# Side-chain requirements of a minibinder for a bacterial BLUF domain-containing protein

This site on a bacterial BLUF domain-containing protein posed a mixed chemical problem. Leucine and aromatic side chains lay among charged residues and exposed backbone, so a binder had to cover nonpolar surface without stranding polar groups.

Target sequence: MYQFCYASESTSSKADLLQDLTDILKKARDFNHPNQITGVLYFADGHFFQCLEGECLVLKALLTERLSKDSRHKNIKLFETKEIEQRTFGDWSMKYISKRSSIQQFCQEMGLEVFTPNDFNQEQVDALLLELSLIENEEQKLA

Starting minibinder sequence: MSEETKEKLRKFYLDIAKIIRKIQKKFERRWLRNKKSFPSFRAMQDGSDLVGLLFFLIDEMIIDANNGEMEDARIDHQYLLYLIKEARENI

Modelled complex:
């Protein structure tokens, strides 16, 4: 099972942003659920970070045929593809996480005032994934 | 728009943001408490989206107000009111 991560920049106008986010999440879940894809989408400061988990060929097809052709983002940066033994976001066809103080603090520790994942190296992406997984684990405990 | 009017509107939207943050936190706690009781997997995830989108739009309204973008702050406020209604009906 594989994990694909990418960063990108939103192209949505202010007036369209809510509708575009809502449609992105709905369409992602409609595709991901029947294809056994799980993942997370973090959106802050006009930037997306997405992590997807599933079968390698399905994830490659999703990236090349859907995500790369979506006009609601640009400047897609792919990070290292990883083989994983166990899903991090397995309860979610797509977990939406909005801007959080813990992620803002993480960015500040790297010297960034805003969330700019396109500038991250792989080590920083791995640390971001850990921070996002801690948000999910905390929510599981509160349930 | 005068600088005095902009400052009054900024304070208004920041005060509204505090109120809506409390509302959003109540929905977040209710969603967490009830997430295993939703009628479907899709309904559970839709509820999570509403909580997250409320969080997002509160932050956008604060940013817009602080930047003096009062028409954008007004739009964010209208969207927040719509999402609160959706959250009441679905969470």
């Amino acid at each position: 099972m594989y994990q694909f991560c990418y960063a990108s920049e939103s192209t949505s106008s202010k007036a369209d942003l809510l509708q575009d986010l809502t449609d992105i999440l709905k369409k992602a879940r409609d595709f991901n659920h029947p294809n056994q894809i799980t993942g997370v989408l973090y959106f802050a400061d006009g930037h997306f970070f997405q992590c997807l988990e599933g079968e390698c060929l399905v994830l490659k097809a999703l990236l090349t045929e859907r995500l790369s052709k979506d006009s609601r983002h640009k400047n897609i940066k792919l990070f290292e593809t990883k083989e994983i033994e166990q899903r991090t976001f397995g309860d979610w066809s797509m977990k939406y996480i909005s801007k959080r103080s813990s992620i803002q603090q993480f960015c500040q520790e790297m010297g960034l005032e805003v969330f700019t994942p396109n500038d991250f190296n792989q080590e920083q992406v791995d640390a971001l994934l850990l921070e996002l997984s801690l948000i999910e684990n905390e929510e599981q405990k509160l349930a | 728009m005068s600088e005095e009017t902009k400052e009054k509107l900024r304070k208004f939207y920041l005060d509204i943001a505090k109120i809506i943050r409390k509302i959003q936190k109540k929905f977040e706690r209710r969603w967490l408490r009830n997430k295993k009781s939703f009628p479907s997997f899709r309904a559970m995830q839709d509820g999570s989206d509403l909580v997250g989108l409320l969080f997002f739009l509160i932050d956008e309204m604060i940013i817009d107000a602080n930047n003096g973008e009062m028409e954008d702050a007004r739009i964010d406020h209208q969207y927040l009111l719509y999402l609160i209604k959706e959250a009441r009906e679905n969470i």

The 91-residue binder faced the site mainly through its second helix, flanked by the first and third. Each design was built on, and compared with, the best so far, termed the current lead. All structures and outcomes were computed, and none was measured in an assay.

## 1. G52H

G52H put an imidazole in place of binder Gly52, which grazed target Tyr96 and Ser98 from helix 2. Relative to the current lead, the mutation greatly weakened the predicted association. No reliable pose emerged to explain why.

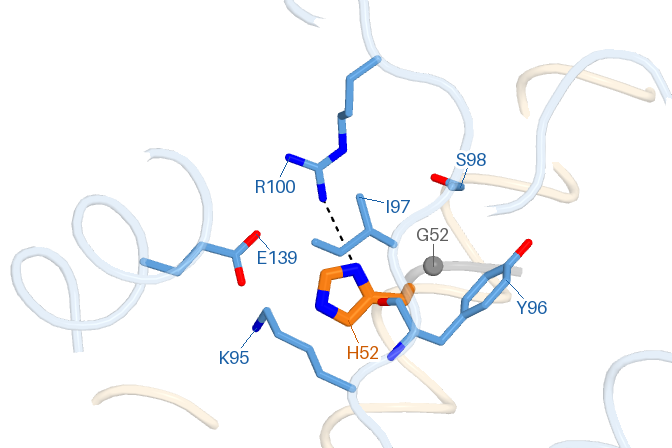
G52H, with the old residue in gray, the new side chain in orange, and target residues including Tyr96, Ser98 and Arg100 in blue. Each close-up shows one of several predicted models, with close polar atoms joined by dashes; the text counts only contacts that most of the models share.

## 2. F56Y

F56Y added a hydroxyl to binder Phe56, which rested against target Leu17, Leu21 and Phe43. The variant's modelled affinity came out far behind the current lead's. Its placement was uncertain, but burying a hydroxyl among nonpolar residues was plausibly costly.

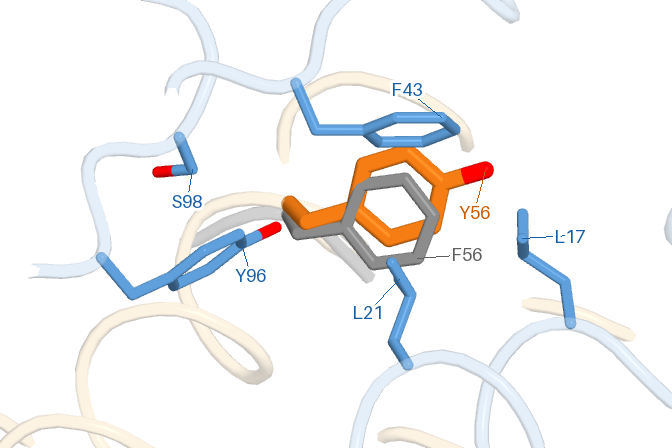
F56Y beside target Leu17, Leu21 and Phe43.

## 3. F56L and E60Q

F56L shrank the same binder side chain, while E60Q neutralized binder Glu60, a salt-bridge partner of target Lys14. In predicted binding, the pair made the binder far inferior to the current lead. No dependable complex resulted, and the lost ring, the lost charge or both could have been responsible.

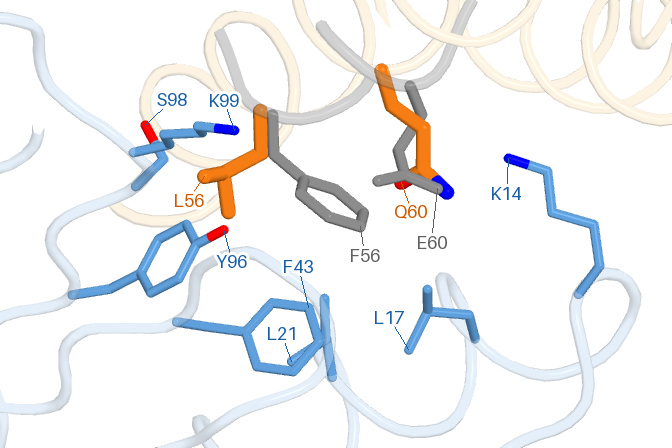
F56L and E60Q laid onto the earlier pose, with target Lys14, Leu17 and Phe43.

## 4. F41L and R42G

These mutations altered binder Phe41, which contacted target His33 and Asp91, and binder Arg42, which paired with target Asp30 near the like charge of Lys26. Computed recognition of the target deteriorated sharply, leaving no trustworthy pose. Glycine removes the charge and tends to destabilize helices, but its effect was not isolated.

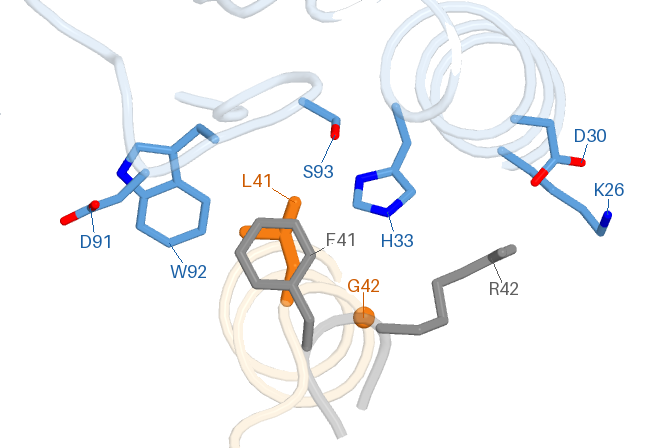
F41L and R42G with target Lys26, Asp30, His33 and Asp91.

## 5. F56N

F56N placed a small amide where binder Phe56 met target Leu17, Leu21 and Phe43. This severely weakened the modelled association. Although the new contacts were unresolved, the result suggested, like F56Y, that this patch preferred a wholly nonpolar ring.

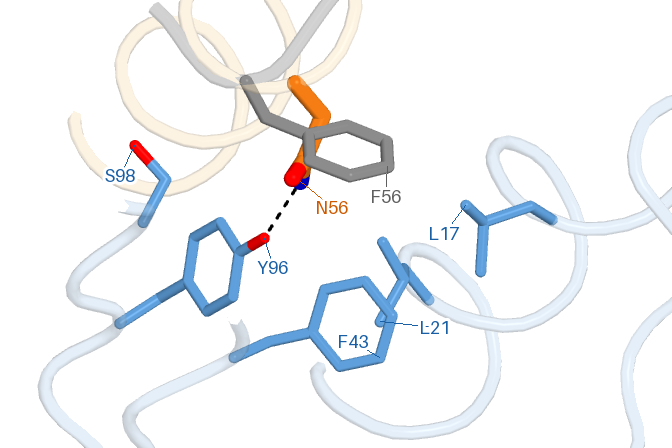
F56N facing target Leu17, Leu21 and Phe43.

## 6. D46E and G52H

D46E lengthened binder Asp46, in marginal contact with target Arg29, and G52H again replaced the glycine near target Tyr96 and Ser98. Predicted affinity came out far ahead of the current lead, until then the starting design, and both mutations were carried forward.

Binder His52 lay against target Tyr96 and Ile97 and hydrogen-bonded to Arg100 and to the side chain and backbone of Ser98. Binder Phe41 also reached target Trp92, and binder Gln45 bonded to the backbone of target Met94. Histidine appeared to fill a gap along the target strand, yet it had fared badly alone. The contacts did not explain why adding D46E mattered, since Glu46 still only brushed target Arg29.

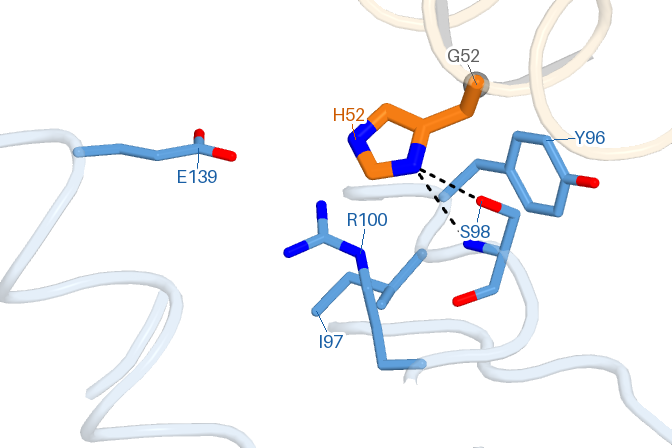
G52H in design 6, with target Tyr96, Ile97, Ser98 and Arg100.

## 7. Q45I

Q45I replaced binder Gln45, which touched target Arg29 and Trp92 and hydrogen-bonded to the backbone of Ser93 and Met94. The mutation was predicted to make the binder much inferior to the current lead. No credible pose was found, perhaps because isoleucine cannot satisfy those backbone groups.

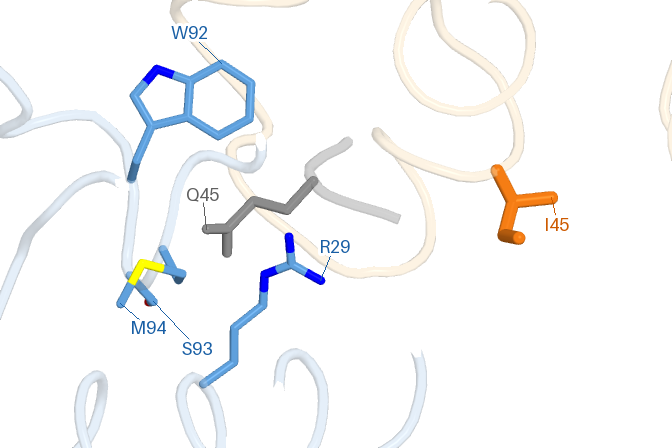
Q45I laid onto the earlier pose, with target Arg29, Trp92, Ser93 and Met94.

## 8. L53F

L53F enlarged binder Leu53, which sat against target Leu18 and Tyr96. Modelled recognition deteriorated greatly. Phe53 kept both contacts and added target Leu21, while binder Arg42 met target Arg29. On helix 3, however, binder Asp76 lost its salt bridge to target Lys14, and binder Tyr79 its bond to the backbone of target Ala15. The ring may have wedged that helix away.

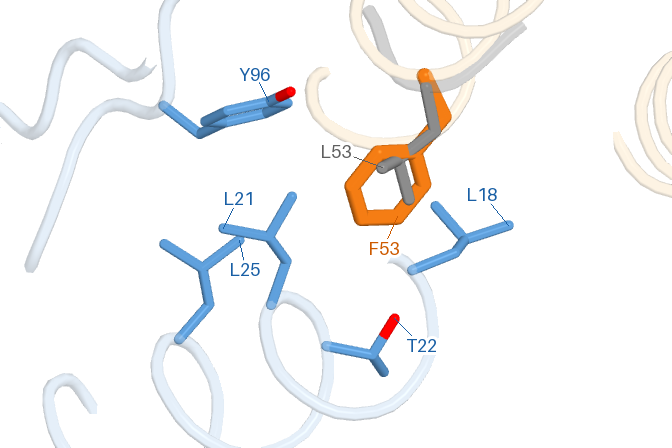
L53F among target Leu18, Leu21 and Tyr96.

## 9. D49E

D49E added one methylene to binder Asp49, which formed a salt bridge with target Arg29. Relative to the current lead, it greatly weakened the computed association, and no pose could be assigned with confidence. Because the charge was preserved, side-chain length probably mattered.

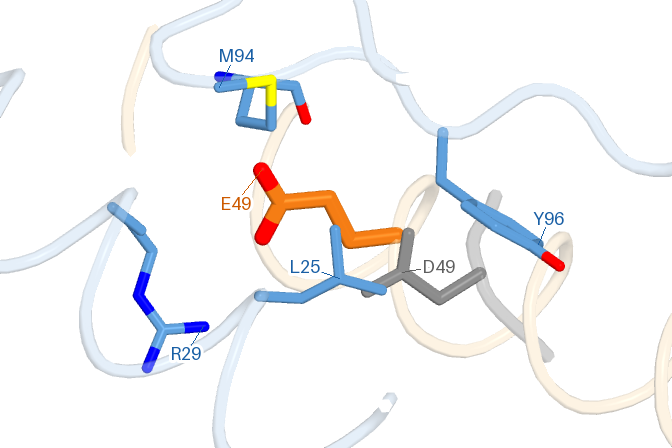
D49E near target Leu25 and Arg29.

## 10. S48V

S48V replaced binder Ser48, which abutted target Trp92. Expected affinity fell far behind the current lead's. The complex was poorly defined, but a branched side chain may have crowded the indole or suited the helix poorly.

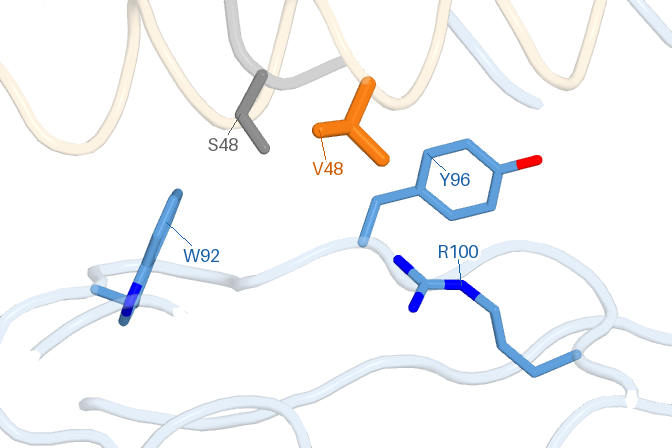
S48V laid onto the earlier pose, with target Trp92, Tyr96 and Arg100.

## 11. F41A and E60M

F41A removed the binder ring touching target His33, Asp91 and Trp92, and E60M removed a carboxylate paired with target Lys14. Together they left the binder far inferior in predicted binding, without a reliable pose. As in design 3, losing the charge at position 60 was a possible cause that was not tested alone.

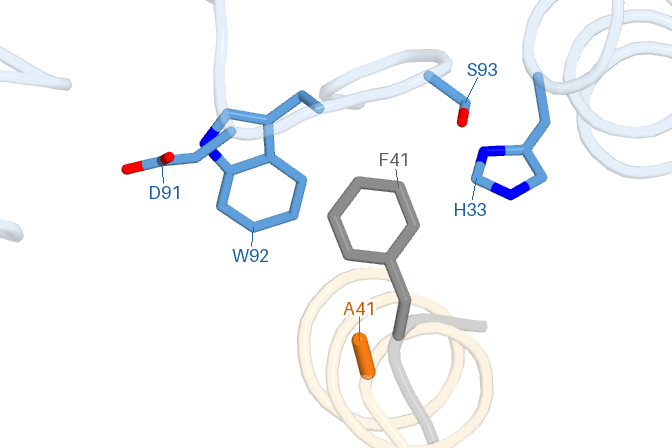
F41A laid onto the earlier pose, with target His33, Asp91 and Trp92.

## 12. F56I and D64E

F56I replaced the binder ring on target Leu17 and Phe43, while D64E lengthened binder Asp64, another partner of target Lys14. Predicted recognition deteriorated steeply, and the binder's position was unresolved. The result fitted a preference for Phe56, although altered salt-bridge geometry could also have contributed.

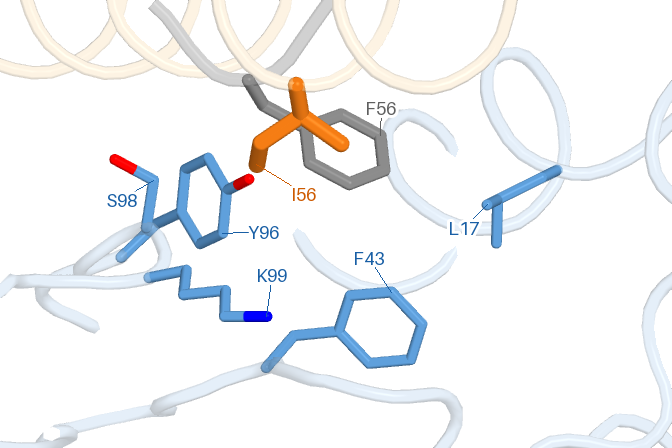
F56I laid onto the earlier pose, with target Leu17, Phe43 and Tyr96.

## 13. F41K

F41K put a flexible cation where binder Phe41 contacted target His33, Asp91 and Trp92. It strengthened the predicted association and entered the current lead. Lys41 only skimmed target Asp91, while binder Arg42 gained packing against target Arg29. Lysine may have suited this partly exposed edge through easier solvation and loose attraction to the aspartate. The ring was thus dispensable, which cast suspicion on the partner mutations in designs 4 and 11 without proving their role.

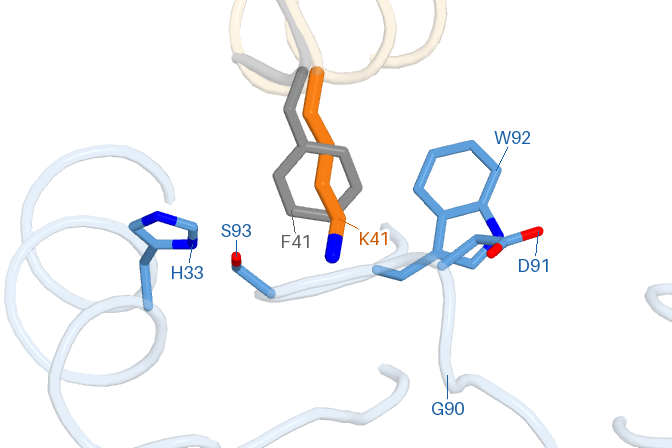
F41K beside target His33, Asp91 and Trp92.

## 14. K36R

K36R changed binder Lys36, a helix 1 residue with no persistent target contact. Modelled affinity came out about even with the current lead, and the mutation was not kept. Arg36 merely grazed target Gln140 and Ala143, apparently too peripherally to matter.

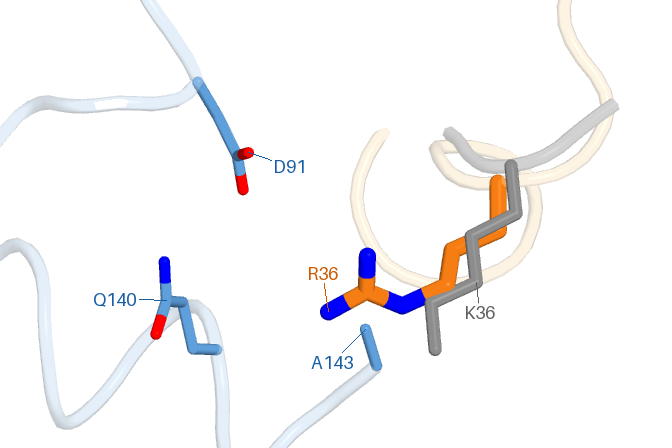
K36R with target Asp91, Gln140 and Ala143.

## 15. Y79F

Y79F removed the hydroxyl of binder Tyr79, which bonded to the backbone of target Ala15 and leaned on Leu18. Predicted binding was roughly on par with the current lead, so tyrosine stayed. Phe79 retained the contact with target Leu18, suggesting that the hydrogen bond added little.

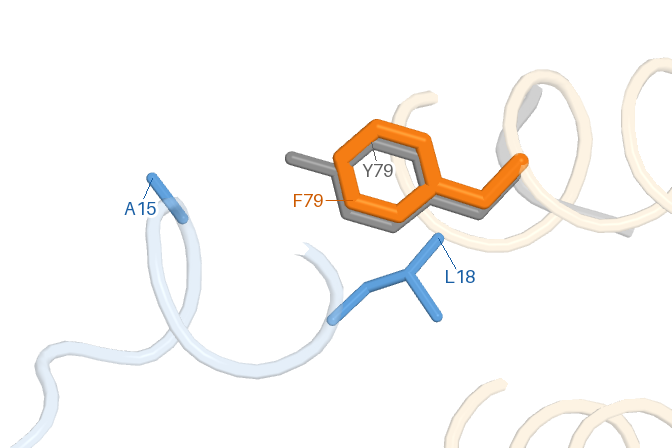
Y79F next to target Ala15 and Leu18.

## 16. L57F

L57F enlarged binder Leu57, which touched target Leu18 from helix 2. Computed recognition improved, and the mutation was retained. Phe57 spanned target Leu17 and Leu18, while binder Ile75 and Asp76 gained packing against target Lys14 and binder Tyr79 bonded to its backbone. Unlike the ring at position 53, this one seemed to fill available space and help seat helix 3.

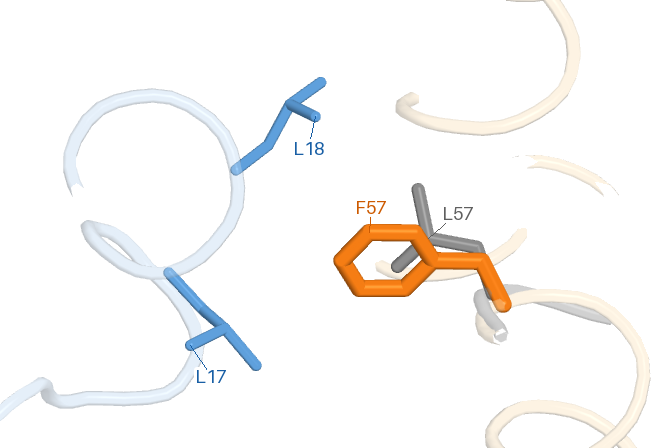
L57F against target Leu17 and Leu18.

## The final design and the target's preferences

Design 16, carrying F41K, D46E, G52H and L57F, was the best overall. It had a confidently modelled interface and was predicted to bind far better than the start.

Final sequence: MSEETKEKLRKFYLDIAKIIRKIQKKFERRWLRNKKSFPSKRAMQEGSDLVHLLFFFIDEMIIDANNGEMEDARIDHQYLLYLIKEARENI

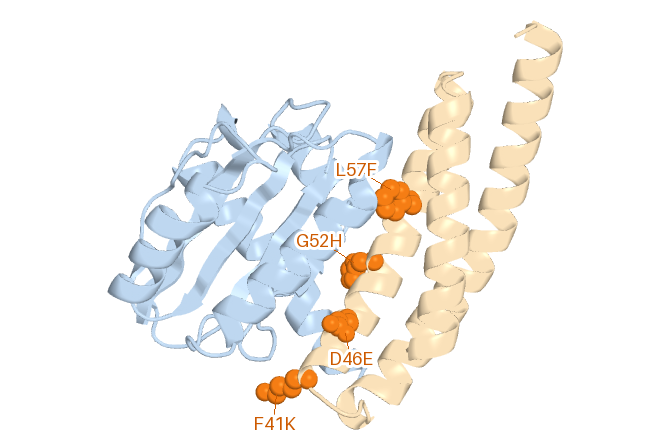
The final complex, with the target pale blue, the binder pale orange, and side chains that differ from the start as orange spheres.

The predictions favored a closely fitted nonpolar core on binder helix 2: Phe56 against target Leu17 and Phe43, Phe57 over target Leu17 and Leu18, and Leu53 against target Leu18 and Tyr96. Every design replacing Phe56 fared poorly, as did phenylalanine at 53.

Beside this core, they favored polar side chains of particular sizes: binder Gln45 for the backbone of target Ser93 and Met94, a small Ser48 against target Trp92, and a short Asp49 for target Arg29. Binder His52 suited target Tyr96 to Ser98, but was favored only alongside Glu46. Isoleucine at 45, valine at 48 and glutamate at 49 were changes to avoid.

At the edges, the predictions preferred lysine to phenylalanine at binder position 41 and tolerated conservative changes at 36 and 79. On evidence from paired mutations only, they also favored keeping binder Arg42 opposite target Asp30, and binder Glu60 and Asp64 around target Lys14.